The target is an autophagy-related protein from the grasses (Poaceae): MAKTSSFKLEHPLEKRQSEANRIREKYPDRIPVIVEKAERSDIPDIDKKKYLVPADLTVGQFVYVVRKRIKLSAEKAIFIFVKNTLPPTAALMSSIYEENKDEDGFLYMTYSGENTFGVL

The starting binder is a nanobody, numbered sequentially along its chain: EVQLVESGGGVVQPGRSLRLSCAASGFAFRIYRMHWVRQAPGKGLEWIGNIKLYGSTKYNPSLKSLVTISRDDSTNTLYLQMNSLRAEDTAIYYCAREAFGVGWDYGFDYWGKGTLVTVSS

All structures and substitution effects described here come from computation rather than experiment.

## Variant 1: F100M

Replacing phenylalanine with methionine in the binder's CDR3, F100M, leaves the ranking about level with the start. A flexible hydrophobic chain takes the place of an aromatic ring, but neither design is placed reliably on the target, so there are no contacts to compare. The start remains the working design, the best so far and the basis for the next substitution.

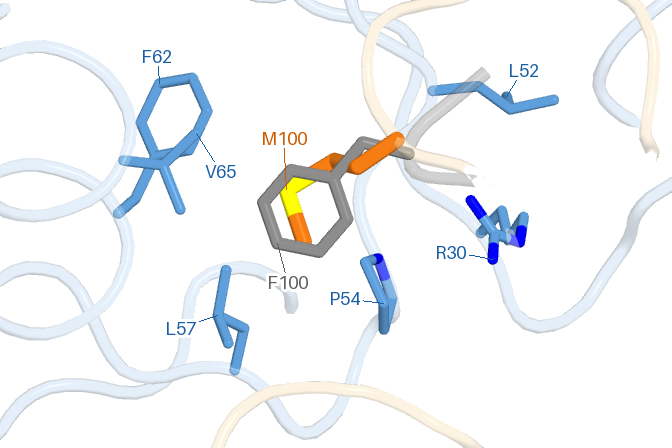
F100M near target P54, L57, F62 and V65, with the old side chain gray, the new one orange and target residues blue. Here and below, any dashes link polar atoms that lie close in one sampled model; the text goes by what most predictions agree on, which may be fewer bonds.

## Variant 2: W104Y

W104Y, also in CDR3, ranks lower than the working design. Tyrosine offers a smaller ring system than tryptophan and adds a hydroxyl. With both binding modes uncertain, the decline cannot be traced to an interaction, and W104 stays.

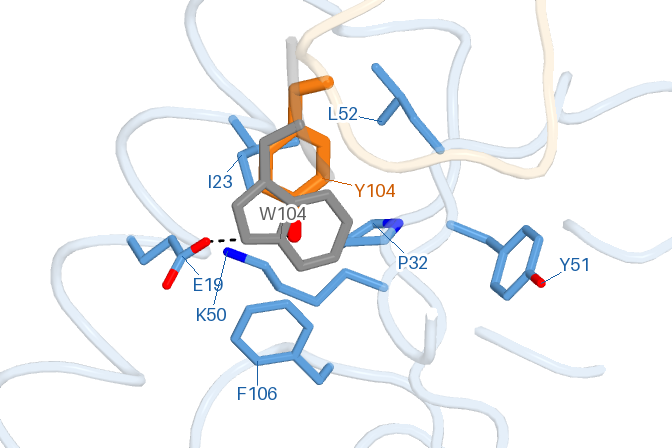
W104Y beside target E19, I23, P32 and L52.

## Variant 3: V102A

The CDR3 substitution V102A is predicted to impair binding. Alanine has less hydrophobic surface to bury than valine, although neither complex is defined well enough to show whether that is the cause. Valine is retained.

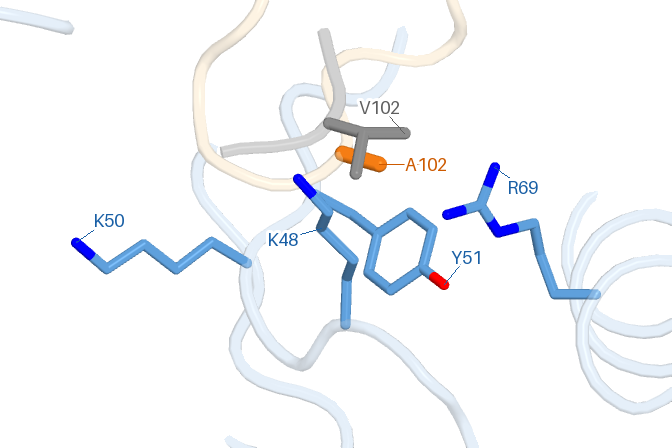
V102A with target K48, K50, Y51 and R69.

## Variant 4: W104F

W104F scores below the working design and is set aside. Phenylalanine keeps this CDR3 position aromatic but lacks tryptophan's size and ring NH. Both smaller aromatics thus fall short, again without a dependable structure to explain why.

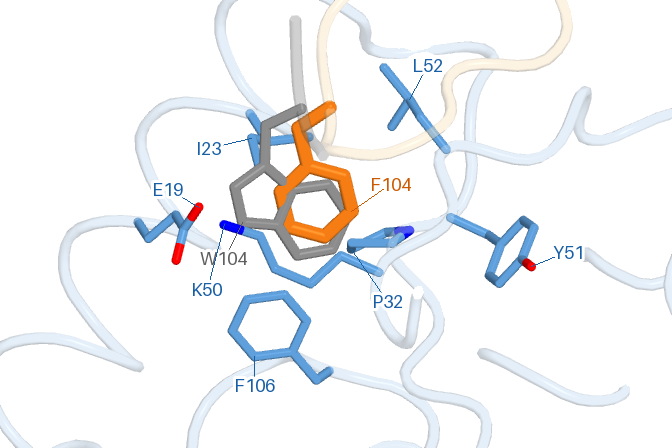
W104F among target I23, P32, L52 and F106.

## Variant 5: R33Y

With R33Y in CDR1, the nanobody ranks higher, and this variant becomes the working design. The arginine version has no settled placement, whereas the tyrosine version adopts a confidently modelled one. Y33 lies against target R30, P54 and D56, and hydrogen-bonds to D56 and the backbone of A55.

Tyrosine plausibly suits this mixed surface because its ring can cover proline while its hydroxyl engages polar groups. Removing a positive charge near target R30 may also help.

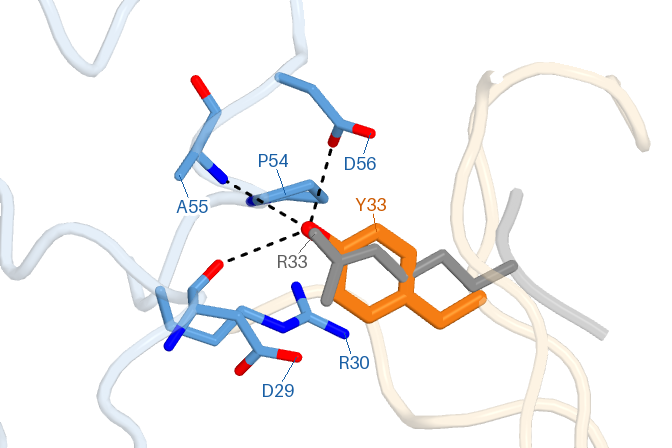
R33Y beside target R30, P54, A55 and D56.

## Variant 6: Y33P

Y33P ranks far lower. The tyrosine's packing and its hydrogen bonds to target A55 and D56 give way to an uncertain complex. Proline has neither the reach nor the hydroxyl to reproduce them, and it may also distort the CDR1 backbone. Y33 is kept.

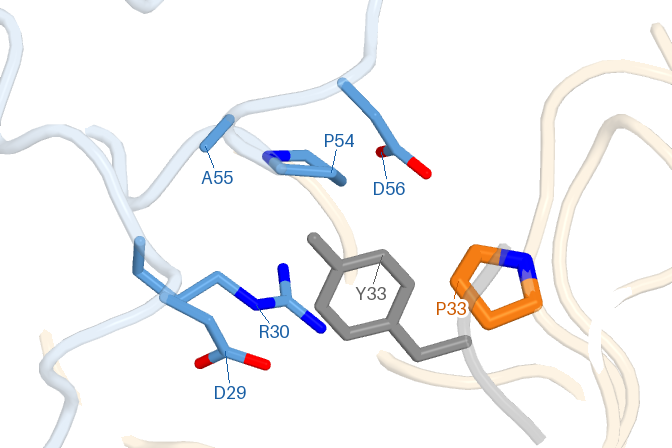
Y33P near target D29, R30, P54 and D56.

## Variant 7: L53I

In CDR2, L53I scores below the working design. Leucine rests against target D56 and L57, and its backbone hydrogen-bonds to D56; with isoleucine, no reliable arrangement emerges. Since the two are isomers, shape is the likely issue, with branching next to the backbone perhaps disturbing the fit. Leucine stays.

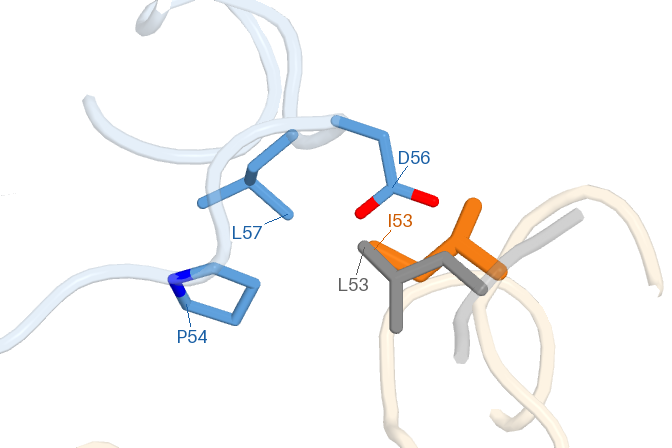
L53I with target P54, D56 and L57.

## Variant 8: F100T

Predicted binding is impaired by F100T in CDR3. In the working design, F100 sits against a hydrophobic patch formed by target P54, L57 and the helical residues F62 and V65. The threonine variant cannot be positioned with confidence, probably because a short, polar side chain covers this patch poorly. The earlier tolerance of methionine fits a preference for hydrophobic bulk, though that comparison involves uncertain structures. F100 is retained.

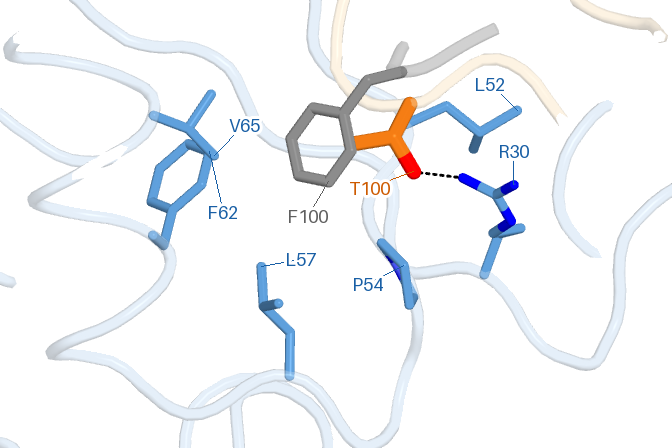
F100T beside target P54, L57, F62 and V65.

## Variant 9: Y33K

Y33K scores far below the working design and is dropped. Without the CDR1 ring against target R30, P54 and D56, the binding mode is again unresolved. Lysine could in principle pair with D56, but both lysine and arginine fare worse than tyrosine. This suggests that the site rewards aromatic packing and hydrogen bonding over positive charge.

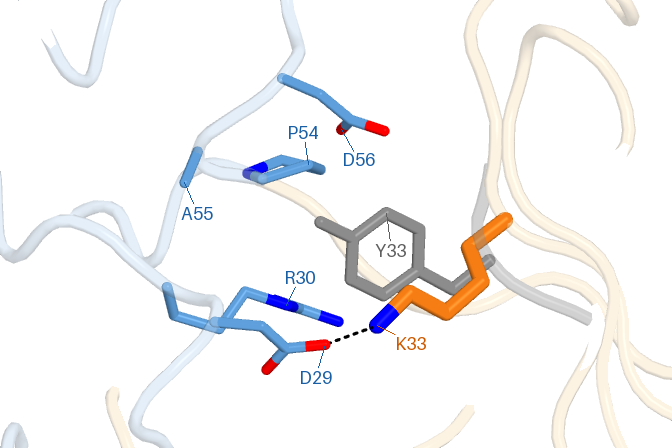
Y33K near target D29, R30, P54 and D56.

## Variant 10: Y106T

The CDR3 substitution Y106T ranks far higher and is carried forward. Tyrosine contacts target R30 and L52, whereas threonine touches the target loop residue Y27 and forms a hydrogen bond with it. That bond may contribute, and the smaller side chain may also let CDR3 settle more comfortably. The contacts alone do not account for so large a gain.

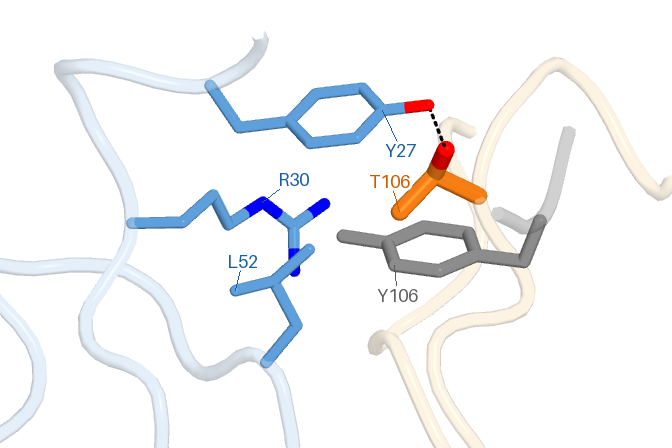
Y106T with target Y27, R30 and L52.

## Variant 11: G101L

G101L is predicted to impair binding severely. This CDR3 glycine forms a main-chain hydrogen bond with the backbone of L52, in a target strand, while the leucine variant has no trustworthy placement. Glycine probably permits a close approach or a backbone conformation that a bulky side chain obstructs, and it stays.

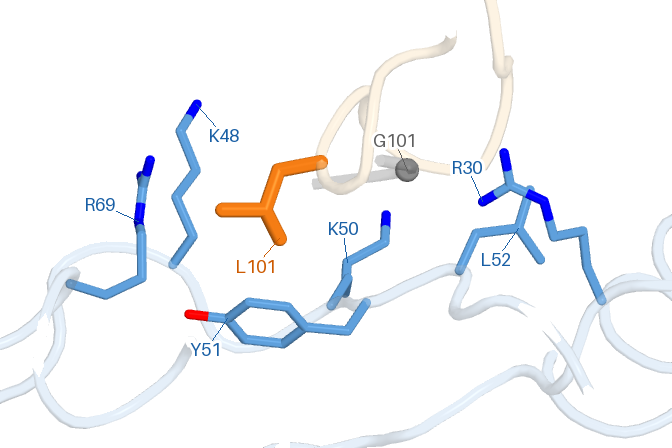
G101L beside target K50, Y51 and L52.

## Variant 12: R30S

The ranking is essentially unchanged by R30S in the binder's CDR1. Arginine and serine both merely graze target Q61, consistent with a peripheral position where length and charge matter little. The working design keeps its arginine.

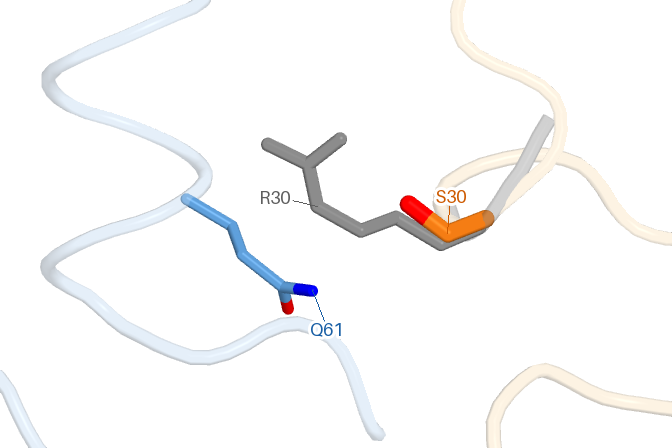
The binder substitution R30S near target Q61.

## Variant 13: W104D

W104D scores about the same as the working design. Tryptophan hydrogen-bonds to target E19 and nestles among E19, I23, P32, I34, K50, Y51, L52 and F106. Aspartate gives up this packing and forms a salt bridge with target K50, while lying close to the like charge of E19. Binder L53 also loses contact with target P54.

The salt bridge may offer some compensation, but the contacts do not readily explain the even result. The declines with tyrosine and phenylalanine come from the starting background and are not directly comparable. W104 is retained.

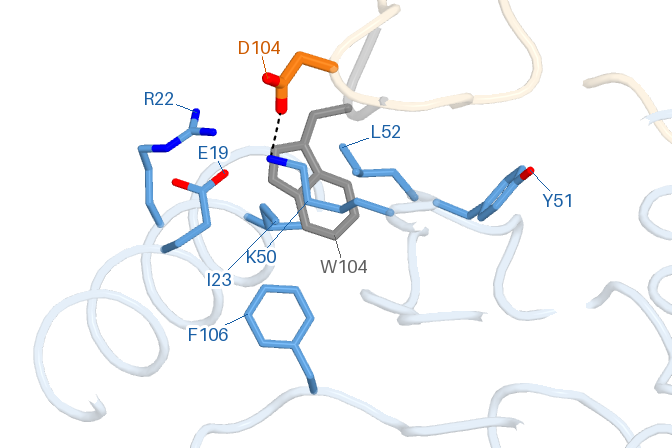
W104D among target E19, I23, K50 and L52.

## Variant 14: G103D

G103D is predicted to improve binding and joins the working design. Aspartate preserves this CDR3 position's main-chain hydrogen bond to the backbone of target K50, and adds packing and a salt bridge with target K48. Complementing the lysine without sacrificing the backbone pairing is the likely benefit.

Elsewhere, binder F100 gains contact with target Y51, and binder T106 leaves target Y27 and meets target R30. The hydrogen bond to Y27 therefore appears dispensable.

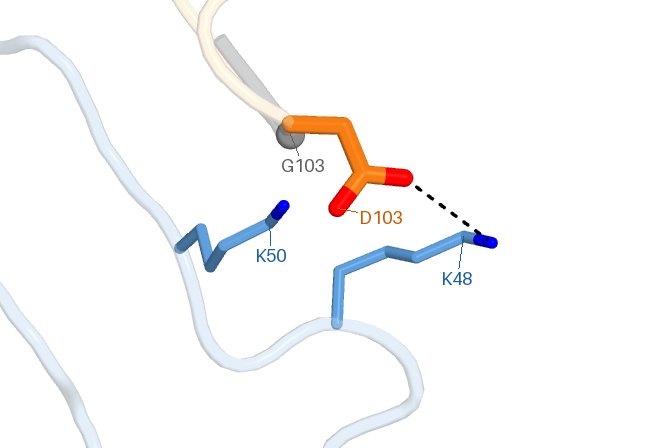
G103D with target K48 and K50.

## Variant 15: L53P

L53P ranks far below the working design and is not kept. Leucine contacts target P54, D56 and L57, with a backbone hydrogen bond to D56; proline leaves the complex poorly defined. Its ring removes the backbone NH and restricts CDR2, which could disrupt both the bond and the packing, a greater disturbance than isoleucine would cause.

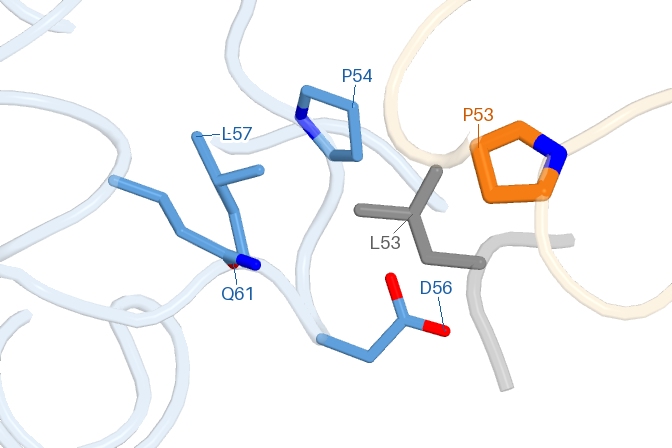
L53P beside target P54, D56, L57 and Q61.

## The final design and what the target favors

The best design carries R33Y, G103D and Y106T, ranks far above the start and has a confidently predicted interface: EVQLVESGGGVVQPGRSLRLSCAASGFAFRIYYMHWVRQAPGKGLEWIGNIKLYGSTKYNPSLKSLVTISRDDSTNTLYLQMNSLRAEDTAIYYCAREAFGVDWDTGFDYWGKGTLVTVSS

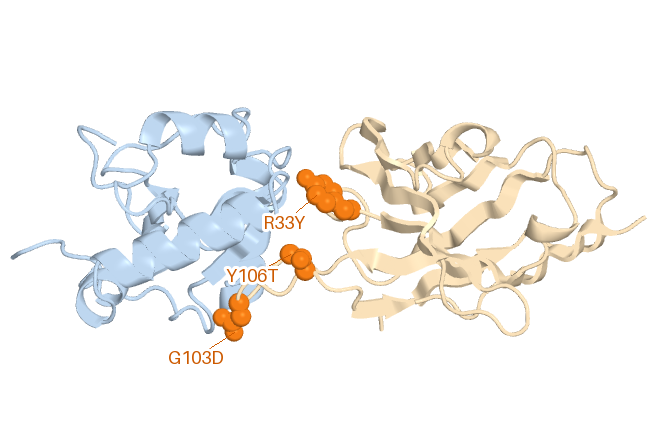
The final complex, with the target pale blue, the binder pale orange and side chains that differ from the start as orange spheres.

The predictions favor a CDR3 that pairs its backbone with target K50 and L52, with glycine at binder position 101 and an aspartate at 103 that reaches target K48. Around this pairing, they favor a large hydrophobic residue at 100 for the patch around target F62 and V65, valine at 102 against target K48, Y51 and R69, and threonine over tyrosine at 106. Binder W104 packs extensively, although aspartate there ranks similarly.

Outside CDR3, tyrosine at 33 and leucine at 53 best suit the target segment from P54 to L57. Salt bridges from binder K52 and K58 to target D29, and from binder E98 to target R30, also appear in the model, though no variant tests them. Binder position 30 seems to matter little.

The predictions disfavor positive charge at 33, proline at 33 or 53, isoleucine at 53, a small polar residue at 100 and bulk at 101. Less certainly, they also count against alanine at 102 and smaller aromatics at 104.